Replacements in a nanobody designed against a cyanobacterial acetyltransferase

The target was an acetyltransferase (ribosomal protein N-acetylase) from Cyanobacteriota.

Target sequence, possibly a single domain: MRESEALRLQLRQFVAREIETPRLQLRQFKPDDAKELHRIYSHPDSLKYMSNEKPLLWEQTRAVIDSFTEHWKNHNFGVWAIVYKNNQTLIGHCGLKFLANTTEIQIGYLLFKSYWSIGLGTEAASAVLKYGFEIAQLEKIVAIAKPENIASRRVMEKIGMKYEKEAHYYDNDVVYYSIGREAYQLESMRLRFATQKANISSSIPLFLCLG

Starting nanobody, numbered sequentially along its chain: QVQLQESGGGLVQPGGSLRLSCAASGFKIEGSVMYWVRQAPEKGLEWVSTISSDESSPYYKDSVKGRFTVSRDNAKNTLYLQMNSLKPEDAAQYYCAKLEVDFGPGIMSLIIYEYRGQGTQVTVSS

This is the structural model for those sequences.
């Protein structure tokens, strides 16, 4: 018996904890990623988004990969390596981790600068939210930013998160955004309905309106 | 608060052995990824070995493989590096370390905390 290519892809995505988007493949980190990841994390354009603004040592980059890998051994969520399909290049990370010492789950990413401003961060983060709610069965996903970080707040809003409160984390006053599973499901339905409405040239069956 | 304290260094002759210890406090070493690094005079920091949470897959820099063994004692919350067949090129200040990785304030950000002790000196006589 031969399995279909579609079934083989579904089993790989579920079992291997991988995500495919139009332009990206999100996969588990492996030791061989250290060379490319170190180049990304050591670049001056990346450093201002990293702690202490100091370049990582080689062994620290390897330990970061080990930390990401170990998280996956203990949880059904974690951090993915982002691969750009066009040239099969590792371009950064995106994923889910605990917020500080809490049980709340934070989304975050970092991409190499040449891949900014073409929607790849939003594409990766949206796919990670979908995985978190649909596969990992998480109840709530959060993100934080300094209030003046308008770019981060816009990305949070683009992926369906809403402002919830102000908070204090990592010695910073922050705005706290979140999205719960119920709100995610409603946003998913809203987007499907809007797409159907934009594409339909004929009438909508009345029973879809009975709710 | 996370603290690491290395000990067990000293002077040995080529071919000798030392056992380094790394006492940890403020966290449980069980289930943590930890590593040993070293620094010789006028050289950069060099990775030596890593022990993962599952302990069945420690790994080593090629030049120490077969001579060094990393292990842990969860009851004492202590990491060890057994160093056998020591060579002059192994002389260095040895540190144990732990990384913690968080996302920070900002959807595009990464926080990396490294915890490292004061180190312990290993000297191999020529």
């Amino acid at each position: 018996m031969r399995e279909s290519e579609a079934l083989r892809l579904q089993l790989r995505q579920f079992v291997a904890r991988e995500i495919e988007t139009p332009r990206l493949q999100l996969r588990q980190f492996k030791p061989d990623d250290a060379k490319e990841l170190h180049r990304i994390y050591s670049h001056p354009d990346s450093l201002k988004y990293m702690s202490n603004e100091k370049p990582l040592l080689w062994e620290q980059t390897r330990a970061v990969i080990d930390s990401f890998t170990e998280h996956w051994k203990n949880h059904n969520f974690g951090v993915w390596a982002i691969v750009y399909k066009n040239n099969q290049t590792l371009i950064g990370h995106c994923g889910l981790k605990f917020l500080a010492n809490t049980t709340e789950i934070q989304i975050g990413y970092l991409l190499f600068k040449s891949y900014w401003s073409i929607g790849l961060g939003t594409e990766a983060a949206s796919a990670v939210l979908k995985y978190g709610f649909e596969i990992a069965q998480l109840e709530k996903i959060v993100a934080i930013a300094k209030p003046e970080n308008i770019a981060s707040r816009r990305v949070m809003e683009k992926i369906g998160m809403k402002y919830e409160k102000e908070a204090h984390y990592y010695d910073n006053d922050v705005v706290y955004y979140s999205i719960g599973r119920e709100a995610y499901q409603l946003e998913s339905m809203r987007l499907r309905f809007a797409t159907q409405k934009a594409n339909i040239s004929s009438s909508i069956p009345l029973f879809l309106c009975l709710g | 608060q996370v603290q690491l304290q290395e000990s067990g260094g000293g002077l040995v002759q080529p071919g000798g052995s030392l056992r380094l210890s790394c006492a940890a406090s403020g966290f449980k070493i069980e289930g943590s990824v930890m590593y040993w690094v070293r620094q010789a005079p006028e050289k950069g920091l060099e990775w030596v070995s890593t022990i993962s949470s599952d302990e069945s897959s420690p790994y080593y820099k090629d030049s120490v493989k077969g001579r060094f063994t990393v292990s842990r004692d969860n009851a004492k919350n202590t990491l060890y590096l057994q160093m056998n067949s020591l060579k002059p090129e192994d002389a260095a200040q040895y540190y144990c370390a732990k990384l913690e990785v968080d996302f920070g304030p900002g959807i595009m950000s990464l926080i990396i905390y490294e915890y490292r002790g004061q180190g312990t000196q290993v000297t191999v006589s020529s």

All structures and binding outcomes here were predicted by modelling, not measured.

The first mutant combined Ser53 to His in the binder's CDR2 loop with Leu110 to Met and Glu114 to Ser in CDR3. Ser53 and Glu114 had hydrogen-bonded to target Glu70 and Gln60, respectively, while Leu110 lay against target Tyr41, Met50 and His93. With these replacements, predicted affinity fell. Met110 kept leucine's contacts, so the two lost hydrogen bonds were the likelier cause.

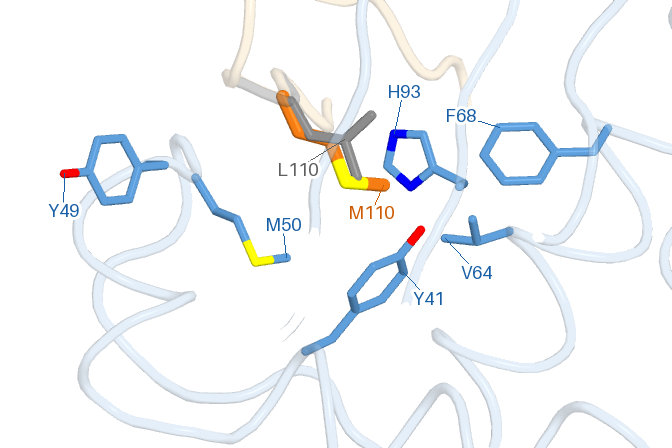
Leu110 to Met near target Tyr41, Met50 and His93, with the old side chain gray, the new one orange and target residues blue. Here and below, any dashes link polar atoms that lie close in one sampled model; only those that persist from model to model count as bonds in the text.

Val33 to Lys in CDR1 came with Gly106 to Trp and Ile107 to Leu in CDR3. Val33 had touched target Asp66, Gly106 had bonded backbone to backbone with target Ile144, and Ile107 had met target Val155 and Met156. The prediction placed this mutant below the starting design. Trp106 reached target Ala145 and Lys146, and Leu107 took over the backbone bond, suggesting that added bulk had displaced the loop.

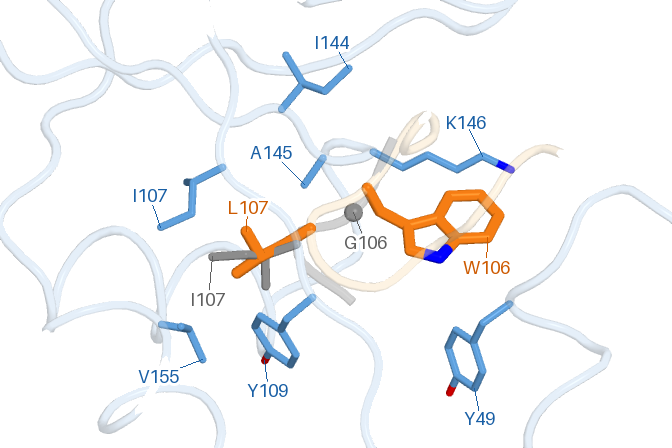
Ile107 to Leu and Gly106 to Trp near target Ile144, Lys146 and Val155.

Next came Ser53 to Tyr, Asp54 to Thr and, in CDR3, Ile112 to Leu. Ser53 had bonded to target Glu70, Asp54 had formed a salt bridge with target Lys73, and Ile112 had touched target Leu56. The computed verdict was stabilizing, and this became the current lead. Tyr53 made backbone hydrogen bonds with target Glu70 and Lys73, Thr54 bonded to target Asp66, and Leu112 also reached target Val64. Either the polar bonds or the wider hydrophobic contact could have helped.

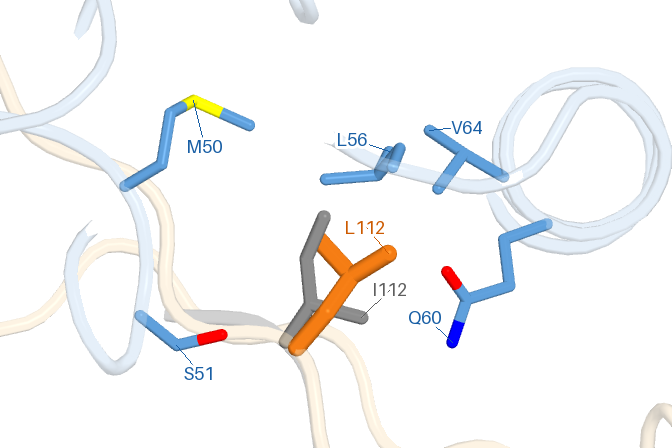
Ile112 to Leu near target Leu56 and Val64.

Gly31 to Arg in CDR1 joined Asp102 to Glu and Met108 to Gln in CDR3. Gly31 had grazed target Glu70, Asp102 had bonded to target Tyr170, and Met108 had nestled among target Tyr49, Tyr109, Leu110 and Trp116. When these went in, expected affinity dropped. Arg31 found no stable partner and Glu102 kept aspartate's contacts. Gln108 gained hydrogen bonds but left target Tyr49; its amide may have been costly to bury in these hydrophobic surroundings.

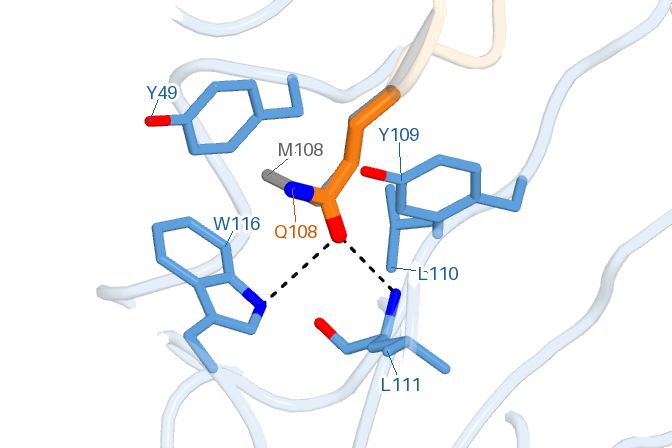
Met108 to Gln near target Tyr49, Tyr109 and Trp116.

Another mutant carried Tyr59 to Phe in CDR2, with Ser109 to Thr and Leu112 to Gln. Tyr59 had bonded to target Asp66, Ser109 had paired backbones with target Tyr109, and Leu112 had touched target Leu56 and Val64. Modelling put it far below the current lead. Both bonds disappeared, and Gln112 traded target Val64 for polar contacts, including target Asn52. These probably failed to repay the losses.

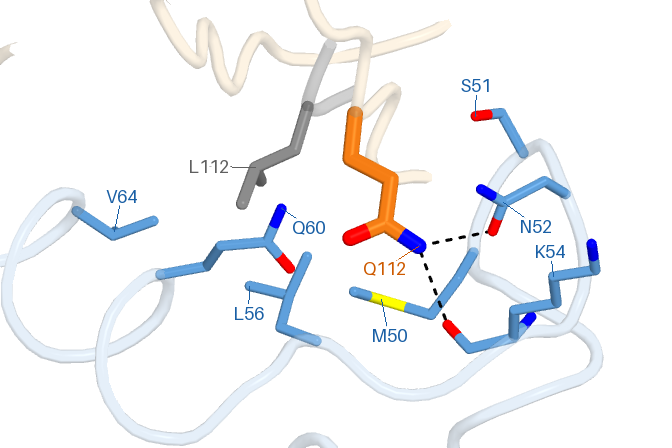
Leu112 to Gln near target Asn52, Leu56 and Val64.

Tyr53 to Gly, Phe103 to Trp and Leu112 to Val followed. Tyr53 had rested on target Glu70, Phe103 in CDR3 on the target strands around Gly95 and Gly108, and Leu112 on target Leu56 and Val64. The set was predicted to stabilize binding and became the current lead. Gly53 and Val112 touched less, but Trp103 added target His93 and Tyr109 and bonded to the backbone of target Gly95 and Gln106. A broad ring plausibly suited a surface left open by glycines, though its contribution was not isolated.

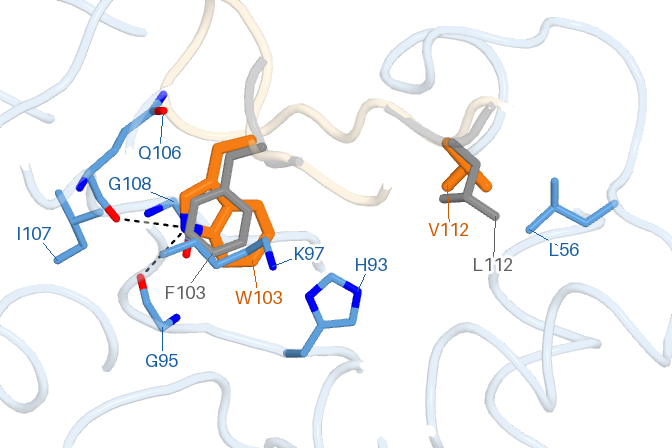
Phe103 to Trp and Leu112 to Val near target Leu56, His93 and Gly95.

Gly104 to Asp, Pro105 to Ala and Ile107 to Val altered the middle of CDR3. Gly104 had bonded to target Gln106, Pro105 had touched target Ala145 and Tyr170, and Ile107 had leaned on the target helix bearing Val155. Once these were introduced, predicted affinity fell sharply. Ala105 moved against that helix, Val107 left it, and Trp103 lost its hydrogen bonds. Removing flexible glycine and rigid proline together probably reshaped the loop.

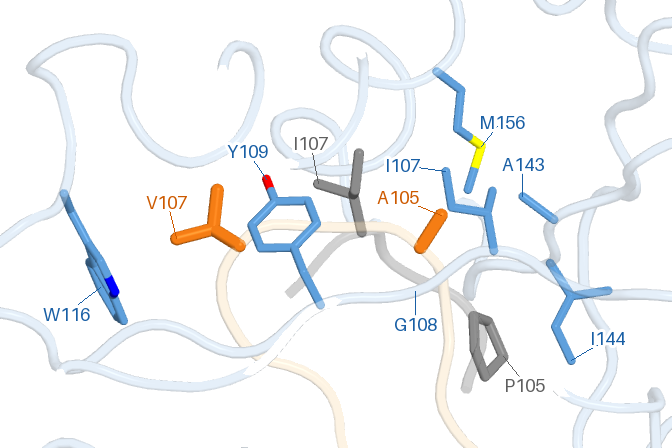
Ile107 to Val and Pro105 to Ala near target Trp116 and Met156, with the old binder overlaid on the new pose.

Gly53 to Arg accompanied Pro105 to Ala and Leu110 to Val. Gly53 had skimmed target Glu70, Pro105 had met target Tyr170, and Leu110 had paired backbones with target Tyr49 and Ser51. This mutant was computed to lie far below the current lead. It could not be placed reliably on the target, so no contacts explained the result.

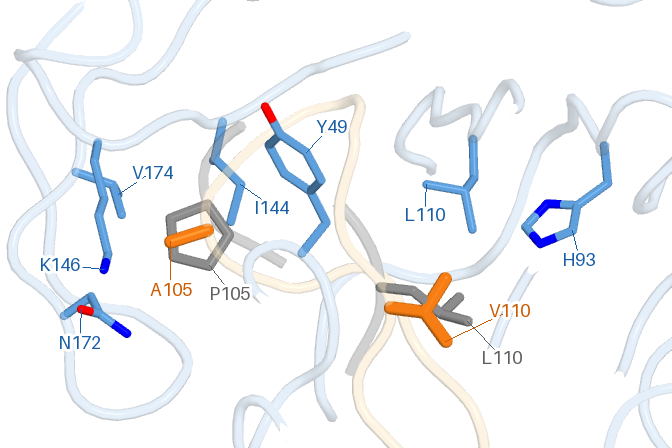
Leu110 to Val and Pro105 to Ala with target Tyr49, His93 and Ile144.

Then came Trp103 to Phe, Gly106 to Ser and Ile111 to Ser. Trp103 had covered the target strands, Gly106 had bonded to target Ile144, and Ile111 had touched target Ser51 and Tyr170. The predicted effect was roughly neutral, and the current lead stayed. Phe103 kept most of the strand contacts, while Ser111 made little contact. Ser106 bonded to target Asn149 and Ser152, perhaps offsetting the losses.

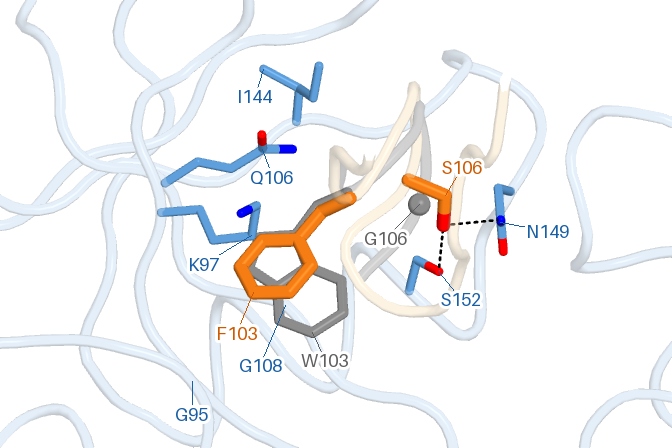
Trp103 to Phe and Gly106 to Ser near target Gly95, Asn149 and Ser152.

Glu55 to Asp in CDR2 joined Gly106 to Met and Leu110 to Ser. Glu55 had brushed target Lys73, Gly106 had bonded to target Ile144, and Leu110 had sat against target Tyr41, Met50 and His93. With these in place, modelled affinity plunged. The binder shifted, Met106 lost the backbone bond, and Ser110 merely grazed target Tyr49. Loss of a hydrophobic anchor, crowding at 106, or both may have been responsible.

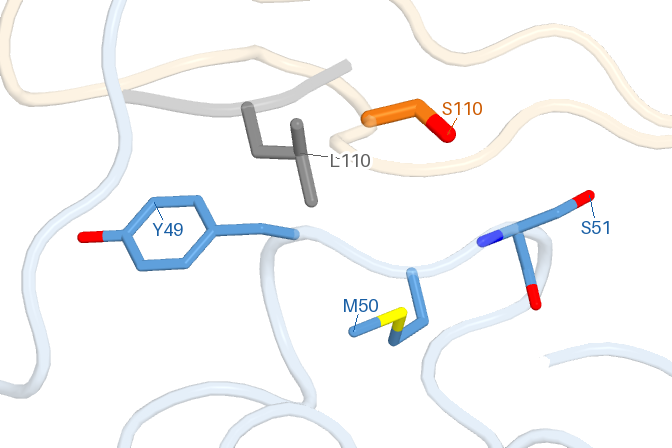
Leu110 to Ser near target Tyr49, Met50 and Ser51, with the old binder overlaid on the new pose.

The next replacements were Thr54 to Asn, Asp102 to Glu and Val112 to Gln. In the current lead, Thr54 bonded to target Glu70 and Lys73, Asp102 bonded to target Tyr170, and Val112 touched target Leu56. The prediction ranked the mutant lower. Asn54 lost the bond to target Lys73, Glu102 kept its partner, and Gln112 added bonds to target Ser51. Lost packing elsewhere, against target Phe68 and Val79, may have outweighed that gain.

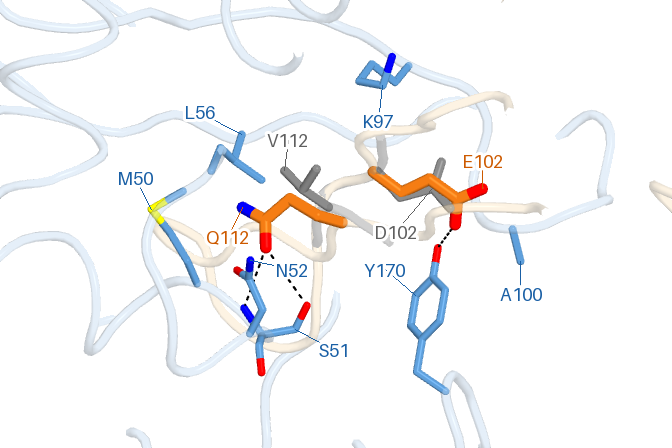
Val112 to Gln and Asp102 to Glu near target Ser51, Leu56 and Tyr170.

Thr54 to Arg came with Val101 to Ile and Asp102 to Pro. Thr54 and Asp102 had made the bonds just described, and Val101 in CDR3 had touched target Val64 and Phe68. The computed verdict was strongly destabilizing. No dependable arrangement of the complex emerged, leaving the cause unresolved, although proline cannot supply aspartate's side-chain hydrogen bonding.

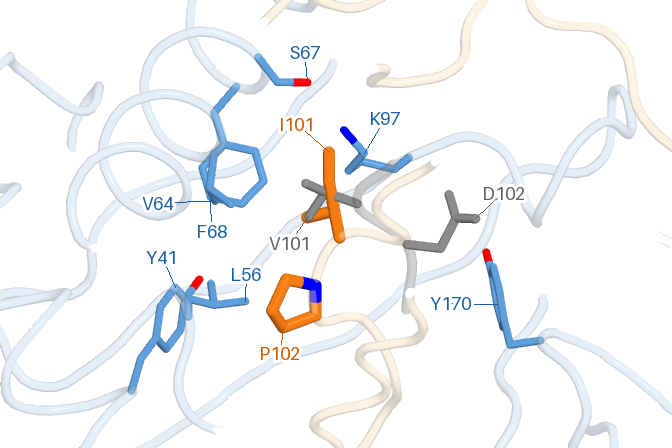
Val101 to Ile and Asp102 to Pro with target Val64, Phe68 and Tyr170.

Thr54 to Lys, Ser109 to Tyr and Leu110 to Trp were tried together. Thr54 had engaged target Glu70 and Lys73, Ser109 the backbone of target Tyr109, and Leu110 the patch around target Tyr41. On their introduction, predicted affinity declined. Trp110 reached further, to target Phe68 and Lys97, but binder positions 54 and 109 lost hydrogen bonds. Trp103 also lost contacts, suggesting that the two tryptophans competed for space.

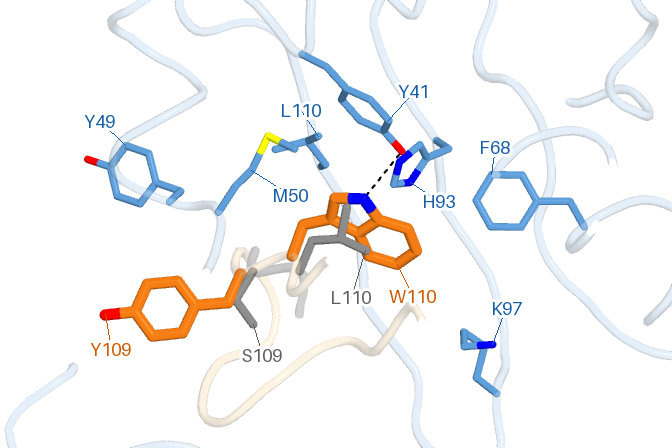
Leu110 to Trp and Ser109 to Tyr near target Tyr41, Tyr49 and Phe68.

Within CDR3, Leu99 to Asn joined Trp103 to Tyr and Ile111 to Val. Leu99 had touched target Gln60 and Ala63, Trp103 the target strands, and Ile111 target Ser51 and Tyr170. Modelling placed this mutant far beneath the current lead. Tyr103 bonded to target His93 but left target Val79 and Gly95, Asn99 made scant contact, and Val111 kept only target Tyr170. Thinner packing across these sites was a plausible cause.

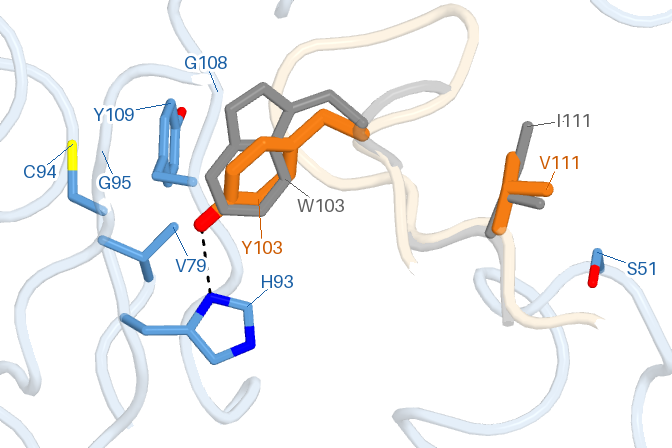
Trp103 to Tyr and Ile111 to Val near target Ser51, Val79 and His93.

Gly106 to Ile, Ile107 to Thr and Leu110 to Ile followed. Their old target partners had included Ile144, Met156 and His93, respectively. The change was predicted to destabilize binding greatly. Ile106 lost the backbone bond, Thr107 held only target Ser152, and Ile110 no longer reached target His93. Threonine was probably too small and polar for its helical patch, and branching near the backbone may have hindered the other two.

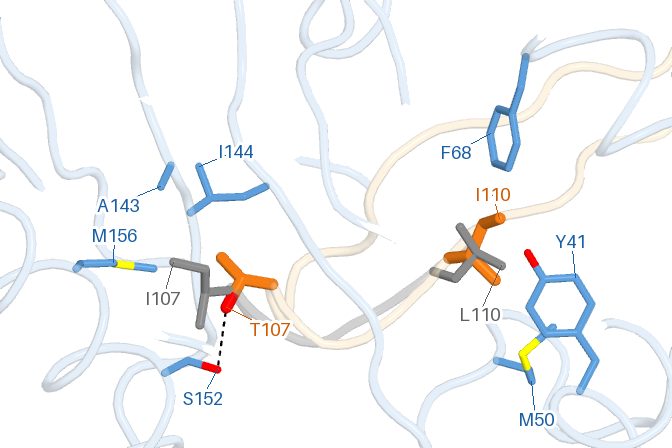
Ile107 to Thr and Leu110 to Ile near target Tyr41, Ser152 and Met156.

Another mutant combined Glu55 to Asp, Trp103 to Phe and Met108 to Gln. Glu55 had hardly reached target Lys73, Trp103 had bonded to the target strands, and Met108 had touched target Tyr49 and Trp116. With these replacements, expected affinity fell. Asp55 gained a salt bridge to target Lys73, but Phe103 lacked tryptophan's bonds and Gln108 again left target Tyr49. Since phenylalanine had appeared in a neutral mutant, glutamine was the stronger suspect.

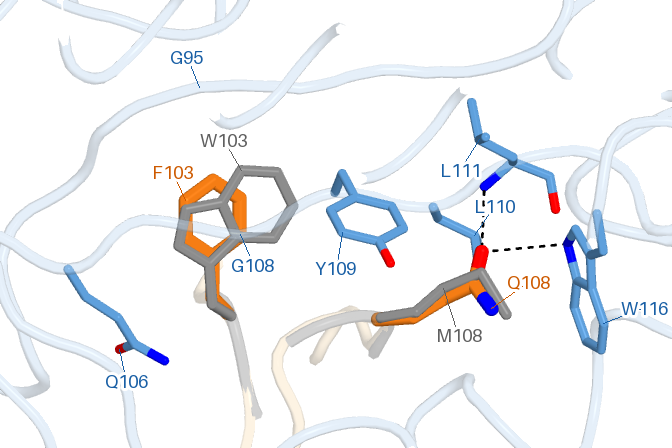
Trp103 to Phe and Met108 to Gln near target Gly95, Tyr109 and Trp116.

Val101 to Ile accompanied Trp103 to Gln and Ser109 to Val. Val101 had met target Val64 and Phe68, Trp103 had spanned the target strands, and Ser109 had bonded to target Tyr109. The computed ranking was below the current lead. Ile101 preserved valine's contacts, whereas Gln103 touched only target Gln106 and Gly108, and Val109 lost the backbone bond. The missing ring and bond probably both mattered.

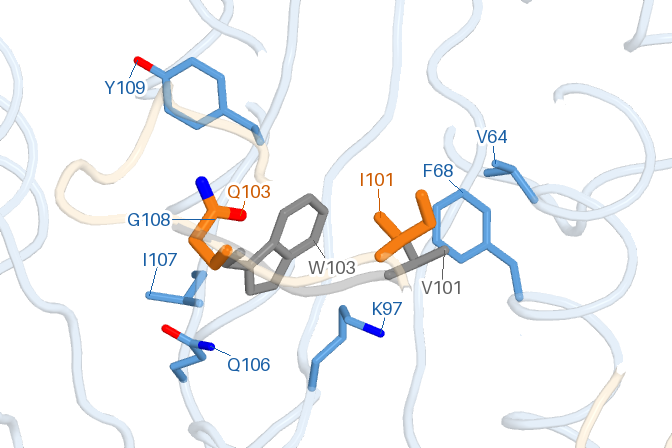
Trp103 to Gln and Val101 to Ile near target Phe68, Gln106 and Gly108.

Thr50 to Asp and Gly53 to Ala in CDR2 came with Pro105 to Leu. Thr50 and Gly53 had lightly touched target Asp66 and Glu70, and Pro105 had rested on target Ala145 and Tyr170. The predicted verdict was destabilizing. Asp50 formed a salt bridge with target Arg62 but sat near the negative target Asp66, while Leu105 exchanged target Ala145 for Lys146 and Asn172. Charge repulsion or a looser loop could have explained the decline.

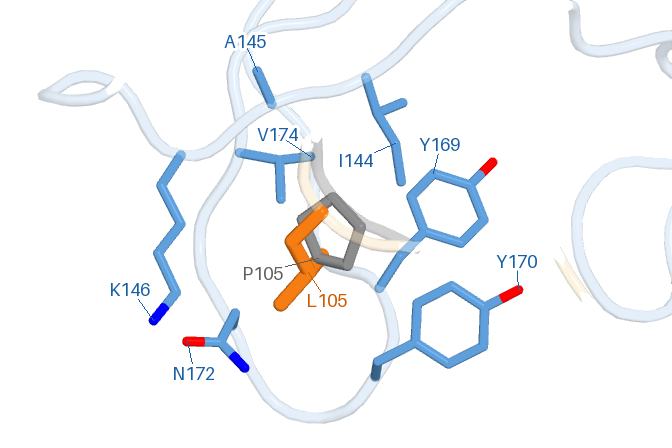
Pro105 to Leu near target Lys146, Tyr170 and Asn172.

The best design overall was the sixth mutant, predicted to bind better than the start. Its net replacements were Ser53 to Gly, Asp54 to Thr, Phe103 to Trp and Ile112 to Val.

Final sequence: QVQLQESGGGLVQPGGSLRLSCAASGFKIEGSVMYWVRQAPEKGLEWVSTISGTESSPYYKDSVKGRFTVSRDNAKNTLYLQMNSLKPEDAAQYYCAKLEVDWGPGIMSLIVYEYRGQGTQVTVSS

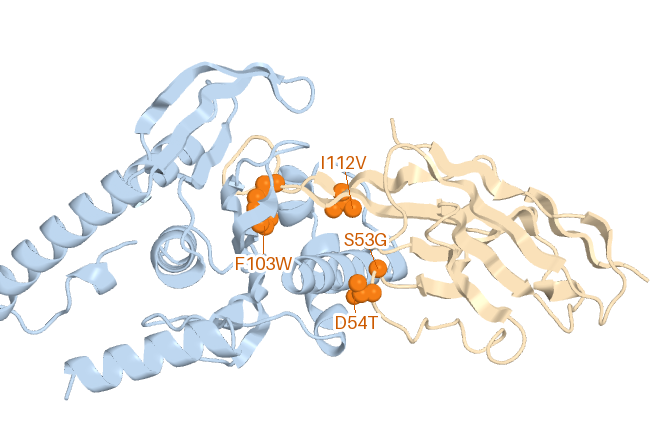
The final complex, with the target pale blue, the binder pale orange and side chains that differ from the start as orange spheres.

The predictions favored an interface carried by CDR3, although grouped replacements made each preference an inference. They favored tryptophan or phenylalanine at binder position 103 against the target strands, with hydrophobic Ile107, Met108 and Leu110 as anchors and modest aliphatic side chains at 99, 101 and 112. Gly104, Pro105, a small residue at 106 and Ser109 appeared to preserve the loop's shape and backbone bonds. In CDR2, Thr54 and Tyr59 supplied hydrogen bonds to the target's charged helix.

The predictions disfavored mutants with bulk at binder positions 106 or 109, polar replacements at 99, 107, 108 or 112, aspartate at 50, or any tested substitute for Leu110. Extra hydrogen bonds and salt bridges seldom made up for lost packing or a disturbed loop.